Side-chain replacements in a minibinder for a Vibrio jasicida DUF4019 protein

The target is a DUF4019 domain-containing protein from Vibrio jasicida.

Target sequence: MFRKLLILMMLWPFSVLASSGSSTQSALDWLKLVDDSQYQQSWIESSSLFQEQVSEQTWLGAMNSIRAPLAKVNSRKKISEEEMQSPPNVPAGEYVVFQFKTSFANKDDAIETVTVVKQDMQWRVVGYFIK

Starting binder sequence: EILKGKTLKFNRKNGFAVGLFALPVKKDDKYYSLEIVIDANGKAKILSILEVSEKDAKEIEKFSGLSPENFEEEDIEKILEAL

Structure prediction before any mutation:
């Protein structure tokens, strides 16, 4: 059983460290912070563009008043992904816009739009929209 | 520059939005993209304005998922009047 442990030690830790490249996974990881009510951490892990325009305290207040009442996620399905290189009239950069069809315990048929920007070789949230 | 710093109110019956967005608007036969930031209270501040092509305006609409209908009508009317 030592061979199984060695494989896990060599591959598992490095795989976790190397797994930050996918924009979809970055959006989902960020959404997991929000879903788990880790609102402070979700702000910390957002883009500098987001942090400059939205204070941590304002974000925590909005999440507690708007997102928290929606309660747990029953289902979430990615329904679109749109890659955009320096779209007109926003700061230059690589962006991906995701839409998810999400059912919350207290809101069915929601659409979550998550926009991420590539910052320092990582994908970070710049916009969040629930309708 | 004529609208930089002006504000508009996100209509909360259309949901919740926070962060950086592009808002396409049309006045007469010209198209514009408004770079906006929406805070947690639904207050949107215009950061910049750029005249764009019709094709680019449609691409911007896909980028943000927002349209003028997501904002209070009076605020949109004031913006269009200034353009």
């Amino acid at each position: 059983m030592f061979r199984k442990l060695l494989i896990l030690m060599m591959l598992w830790p490095f795989s976790v460290l190397a797994s930050s490249g996918s924009s979809t996974q970055s959006a989902l990881d960020w959404l997991k912070l929000v879903d788990d009510s880790q609102y402070q951490q979700s702000w910390i892990e957002s883009s500098s563009l987001f942090q400059e325009q939205v204070s941590e305290q304002t974000w925590l207040g909005a999440m507690n008043s708007i997102r928290a009442p929606l309660a747990k996620v029953n289902s979430r399905k990615k329904i679109s992904e749109e890659e955009m290189q320096s779209p007109p009239n926003v700061p230059a950069g690589e962006y991906v816009v995701f839409q998810f069809k999400t059912s919350f315990a207290n809101k069915d048929d929601a659409i979550e739009t998550v926009t991420v920007v590539k910052q320092d070789m990582q994908w970070r949230v710049v916009g969040y929209f629930i309708k | 520059e004529i609208l930089k710093g002006k504000t508009l109110k996100f209509n909360r019956k259309n949901g919740f939005a926070v962060g950086l967005f592009a808002l396409p608007v049309k006045k007469d036969d010209k198209y514009y993209s408004l770079e906006i930031v929406i805070d947690a209270n639904g207050k949107a501040k215009i950061l910049s304005i750029l005249e764009v092509s019709e094709k680019d305006a449609k691409e911007i609409e896909k980028f943000s998922g927002l349209s003028p209908e997501n904002f209070e009508e009076e605020d949109i009317e004031k913006i269009l009047e200034a353009l």

All structures and outcomes below are computed predictions, not laboratory measurements.

Given I2E, F16N, E35R and I49A in the binder, the model expects weaker binding than for the starting sequence, the first working design. The strand residue F16 covers the target's helical A62, M63 and I66, whereas asparagine reaches only I66, although the backbone hydrogen bond to target I130 survives. R35 gains a hydrogen bond to the backbone of target N89, and positions 2 and 49 contribute little in either form. Lost hydrophobic cover is a plausible cause, but this round cannot separate the replacements.

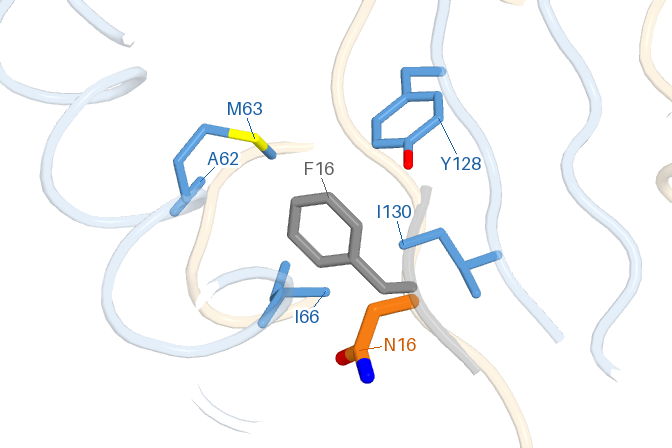
F16N beside target A62, M63, I66, Y128 and I130, with the old side chain gray, the new one orange and target residues blue. Here and below, any dashes link polar atoms that lie close in one sampled model; only those that persist from model to model count as bonds in the text.

The second round modifies the binder through G19F, and its predicted affinity falls. The loop glycine only grazes target F50, V126 and G127. Phenylalanine rests against the latter two, but the neighboring binder residue L20 loses its backbone hydrogen bond to V126, and binder F21 leaves G127. The ring appears to pry the two backbones apart.

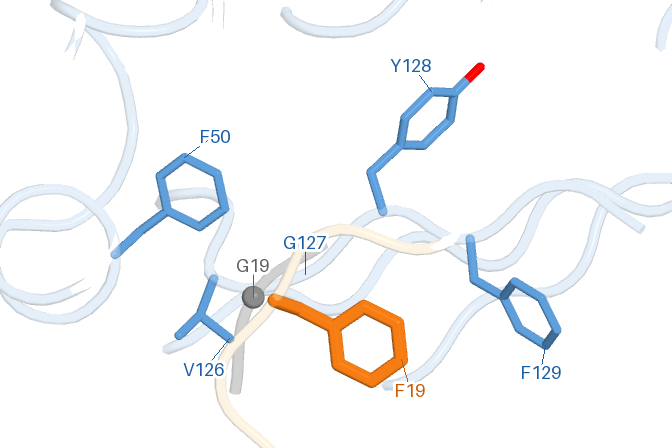
G19F with target F50, V126, G127, Y128 and F129.

If V18M were made, binding is predicted to be compromised. From the binder's first strand, valine fits against target F50, V54 and W59. Methionine keeps the backbone hydrogen bond to target Y128 and extends to T58 and A62, but gives up F50, while binder A40 loses target T58. A compact, branched side chain seems to suit this hollow better than a long, flexible one.

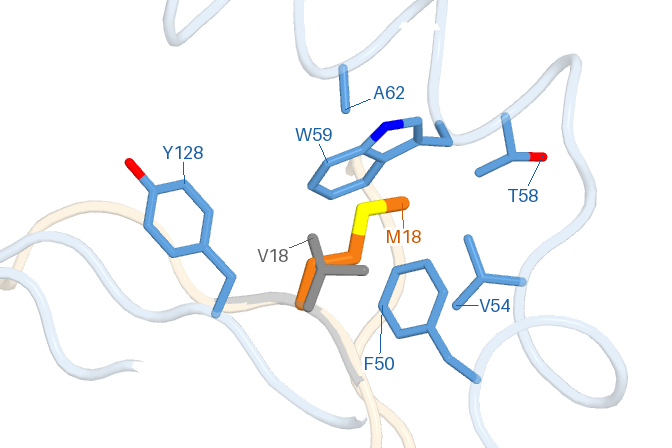
V18M with target F50, V54, T58, W59, A62 and Y128.

The F16V variant is predicted to bind less avidly than the working design. Like asparagine, valine retains target I66 and the backbone bond to I130 but falls short of A62 and M63. Since valine is nonpolar, the result suggests that hydrophobicity alone is insufficient and that the position needs the reach of a large side chain.

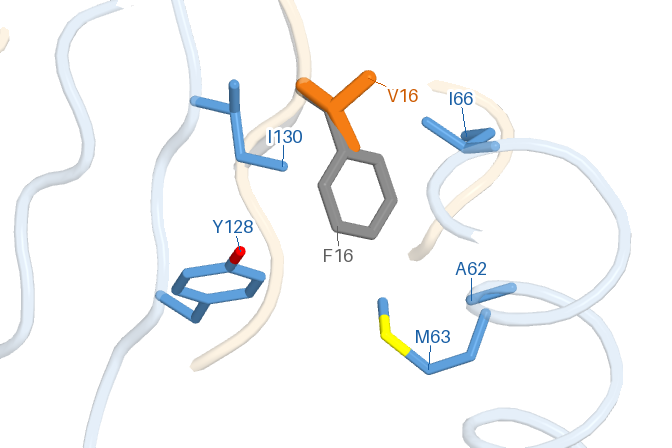
F16V with target A62, M63, I66, Y128 and I130.

Given V52A, the model expects essentially unaltered binding. This binder loop residue merely brushes target P88, and alanine makes no lasting contact, so there is apparently little to lose. The working design stays as it is, as it does after any tie or loss.

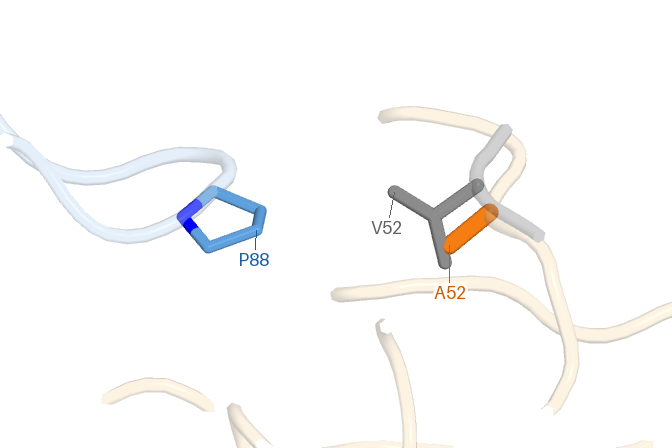
V52A with target P88.

The next round introduces N14E, and predicted affinity holds steady. Either side chain leaves this binder loop position at the fringe of target F129, I130 and K131. Glutamate could in principle pair with the lysine, but no salt bridge appears.

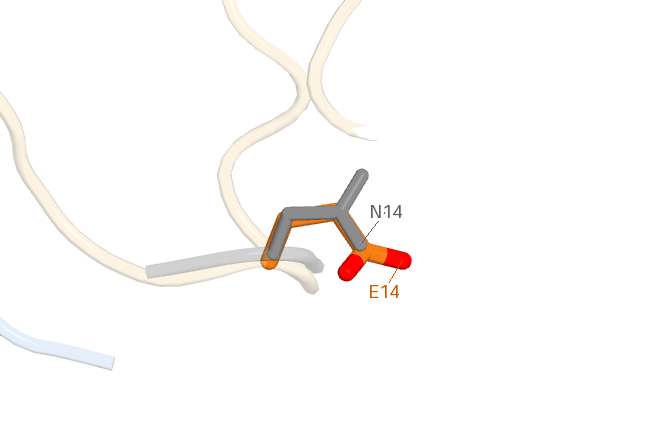
N14E, with no target residue near enough to be drawn.

If A17F were made, binding would be expected to suffer severely. Alanine sits against target F129, between the two binder residues whose backbones bond to target I130 and Y128. With phenylalanine, the model finds no reliable arrangement of the complex. The likely explanation is that the paired strands leave no room for a ring.

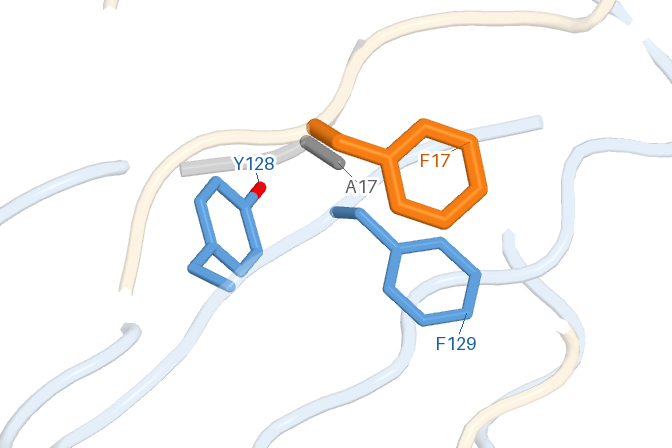
A17F with target Y128 and F129.

The E35R variant, now tested alone, is predicted to bind about as well as the working design. On the binder's third strand, glutamate skims the target loop of N89, V90 and P91. Arginine lies along all three and donates a hydrogen bond to the N89 backbone. These gains bring no net benefit, perhaps because ordering a flexible, well-hydrated side chain has its own cost.

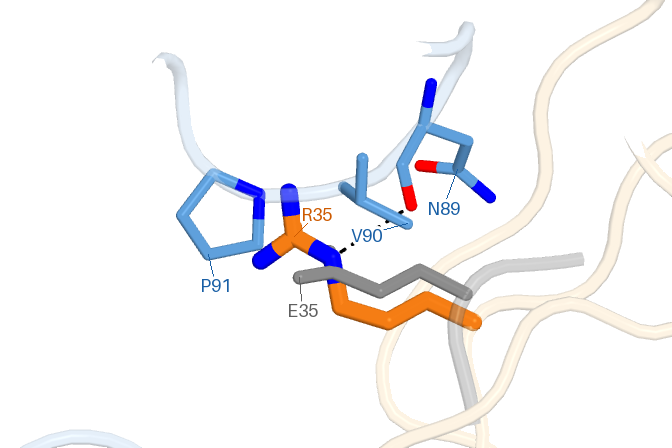
E35R with target N89, V90 and P91.

Given L50F, the model expects much the same binding. This residue on the binder's fourth strand trades target N89 for P87. Meanwhile binder S48 loses its hydrogen bond to N89, and binder D56 and I60 lose P88. Contacts with this target loop can seemingly rearrange at little cost.

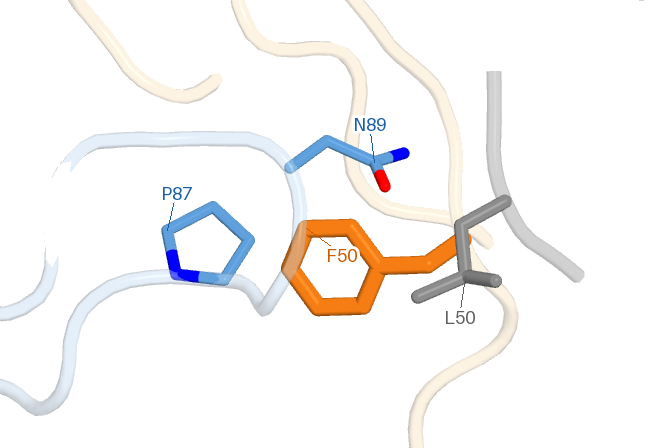
L50F with target P87 and N89.

The tenth round combines A17Y, A40F, F63A and S64V, and predicted affinity falls sharply. No dependable complex emerges. Rings replace the binder alanines that face target F129 (position 17) and T58 and A62 (position 40). The helical F63 loses the ring that spanned target M84, P87, V90, Y95, V97 and T115, while S64 was peripheral. In view of A17F, the tyrosine might suffice, but blame cannot be assigned.

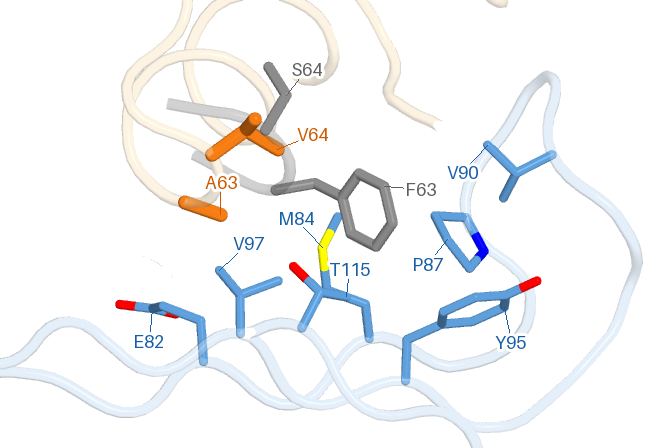
F63A and S64V with target E82, M84, P87, V90, Y95, V97 and T115.

If L50I were made, binding would be expected to change little. Isoleucine keeps target N89 and adds P88. Elsewhere, binder D56 releases P88, and binder F63 exchanges target P87 and Y95 for E82. The gains and losses appear to cancel.

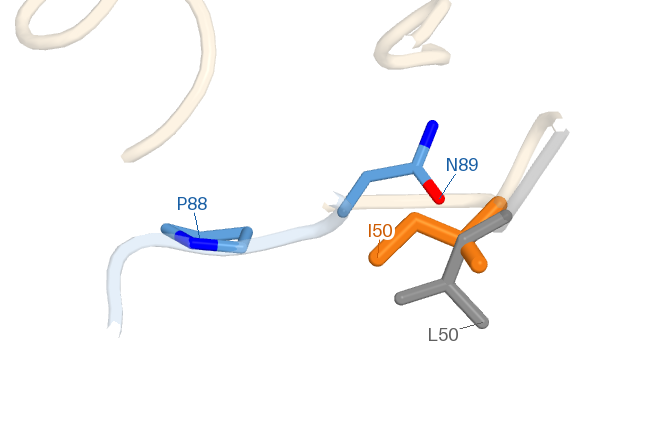
L50I with target P88 and N89.

The A17N variant is predicted to bind far less avidly than the working design. The model again cannot place the binder with confidence. Asparagine is much smaller than phenylalanine, so the space beside target F129 may tolerate little more than a methyl group. Burying a polar amide there could add to the penalty.

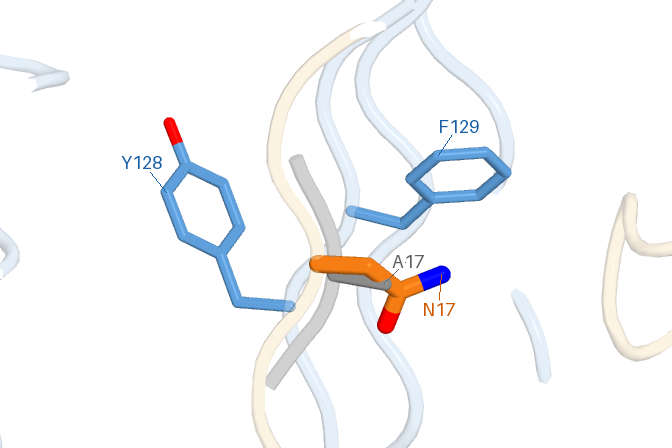
A17N with target Y128 and F129.

Given F10L, V18S, I49D and F63W, the model expects greatly diminished binding and offers no trustworthy complex. The binder gives up a loop ring that touched target F129, puts a hydroxyl where valine met target F50, V54 and W59, adds a charge near target N89, and enlarges the ring facing target Y95 and V97. Several of these could disrupt nonpolar packing, and none is tested alone.

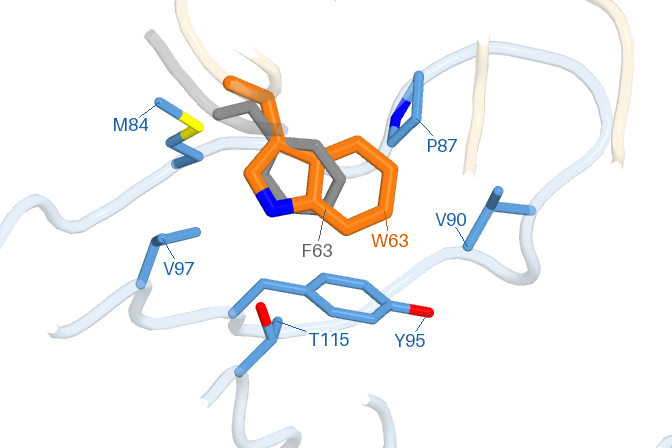
F63W with target M84, P87, V90, Y95, V97 and T115.

The following round introduces E35Y, and predicted affinity rises. Tyrosine settles against target N89, V90 and P91, which glutamate hardly reached. Binder S48 gains a hydrogen bond to the N89 backbone and binder L50 meets target P88, although other contacts with P88 and P91 lapse. Arginine covered the same residues without benefit, so the advantage may lie in a rigid, flat ring against a proline-rich loop. This variant becomes the working design.

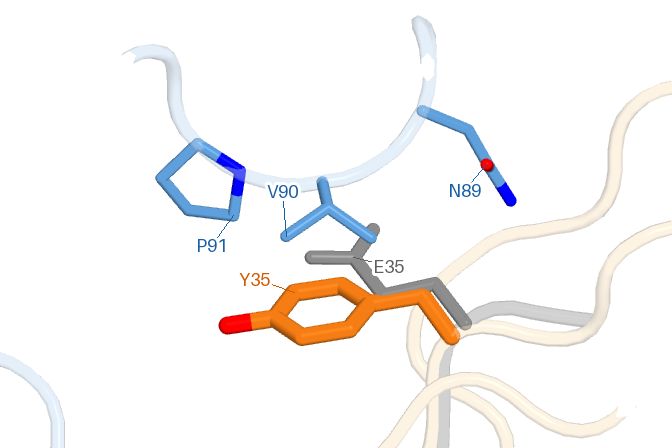
E35Y with target N89, V90 and P91.

If N14Q, Y35K, I49W and L66W were made, the predicted binding would be much weaker. Lysine at binder position 35 abandons target N89, V90 and P91 for P87, and binder S48 loses its bond to the N89 backbone. Of the other new residues, Q14 stays marginal, W49 finds no stable partner, and W66 meets target F129 as leucine did. Removing the tyrosine may contribute, though the effects are not separable.

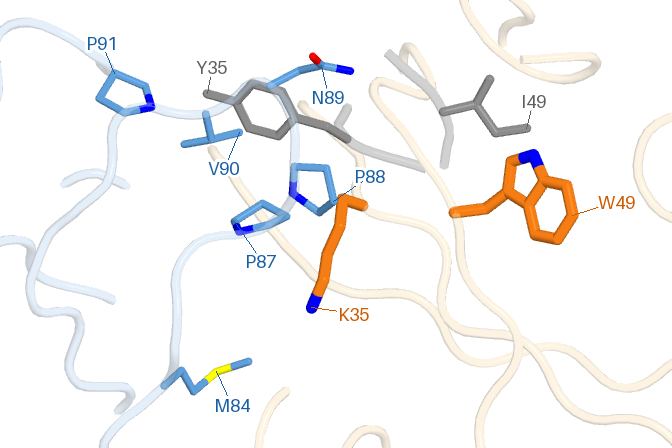
Y35K and I49W with target M84, P87, P88, N89, V90 and P91.

The variant with G19W, F21K, Y35I and F63L is expected to bind far less avidly than the working design. No credible binding arrangement is found. It puts bulk at binder position 19, where phenylalanine was already unfavorable, and a charge in place of the ring lying over target G127 and F129. It also removes the rings facing the target's N89 to P91 loop and M84. Any of these could contribute.

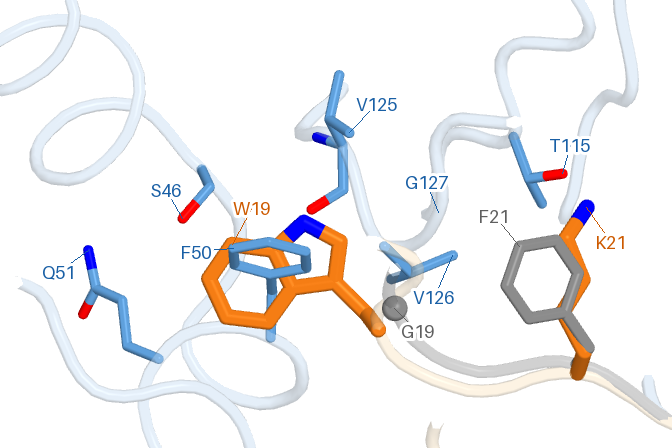
G19W and F21K laid onto the earlier design's pose, with target S46, F50, Q51, T115, V125, V126 and G127.

Given N70L, the model expects binding to stay about level. Leucine at this binder loop position makes fuller contact with target F129 than asparagine does. Several binder residues already surround that ring, so another may add little.

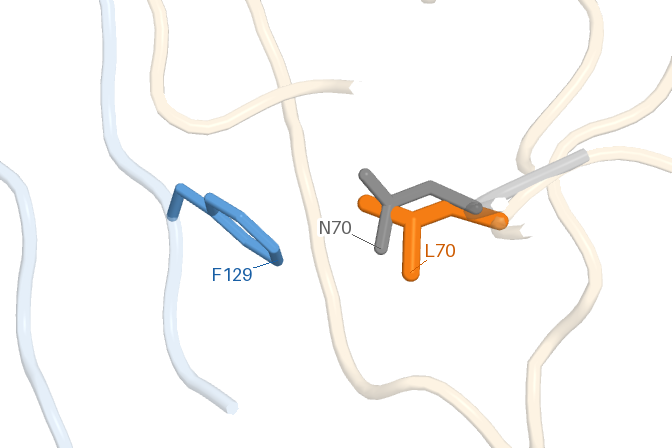
N70L with target F129.

The eighteenth round introduces L50A, and predicted affinity rises. Leucine touches target P88 and N89, whereas alanine keeps only P88, so the contacts do not explain the gain. Since phenylalanine and isoleucine were neutral in the earlier background, a small side chain may simply give the target loop more room. The replacement joins Y35 in the working design.

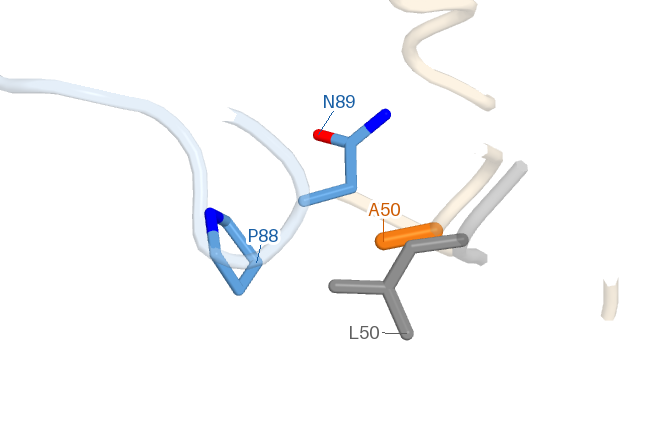
L50A with target P88 and N89.

If A22I, V37L, V52I and D56E were made, binding would be expected to improve. On the binder's third strand, L37 keeps target Q53 and reaches the helical L49 as well. Binder I22 only skirts target M84, and I52 and E56 have no persistent contact. Binder L20 gains target M84 and P87 and a hydrogen bond from its backbone to T115, while binder V18 loses target W59. The longer reach of leucine may help, but the credit belongs to the group, and all four are carried forward.

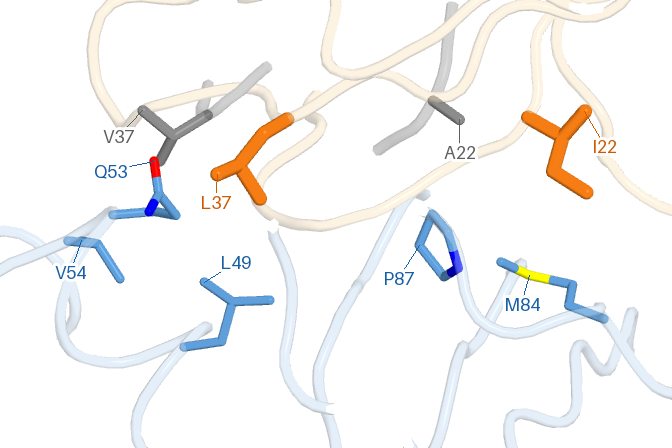
V37L and A22I with target L49, Q53, V54, M84 and P87.

The resulting design is the best overall. It carries A22I, E35Y, V37L, L50A, V52I and D56E, has a confidently modelled interface, and is predicted to bind far better than the starting binder.

Final binder sequence: EILKGKTLKFNRKNGFAVGLFILPVKKDDKYYSLYILIDANGKAKILSIAEISEKEAKEIEKFSGLSPENFEEEDIEKILEAL

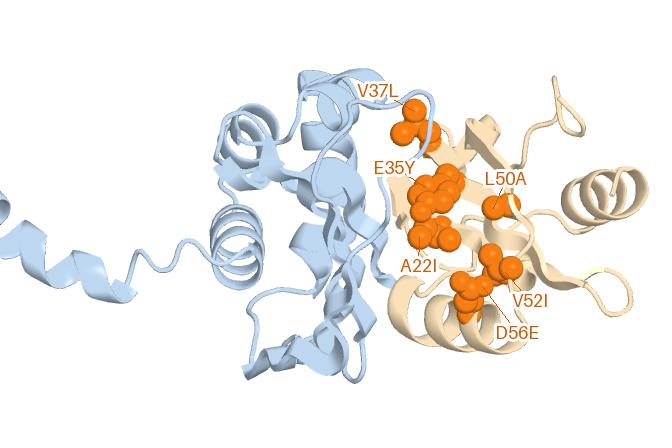
The final complex, with the target pale blue, the binder pale orange and the side chains that differ from the start as orange spheres.

The predictions favor a binder whose F16, V18 and L20 form backbone hydrogen bonds with target I130, Y128 and V126. Along this stretch of the binder, position 16 needs a large hydrophobic side chain for the target helix around A62, M63 and I66, and position 18 a compact, branched one for target F50 and V54. Positions 17 and 19 do best as alanine and glycine. Binder F10, F21 and L66 surround target F129, and binder F63 ends up against target E82 and V97, although these were changed only in combinations.

Near the target's proline-rich loop, the predictions favor tyrosine at binder position 35, which finally lies against target M84 and P87 and bonds to the Q85 backbone, together with alanine at position 50. Leucine at 37 belongs to a favorable combination. The changes to avoid are enlarging 17 or 19, shrinking 16 and lengthening 18, while single replacements at the peripheral positions 14, 52 and 70 make little predicted difference.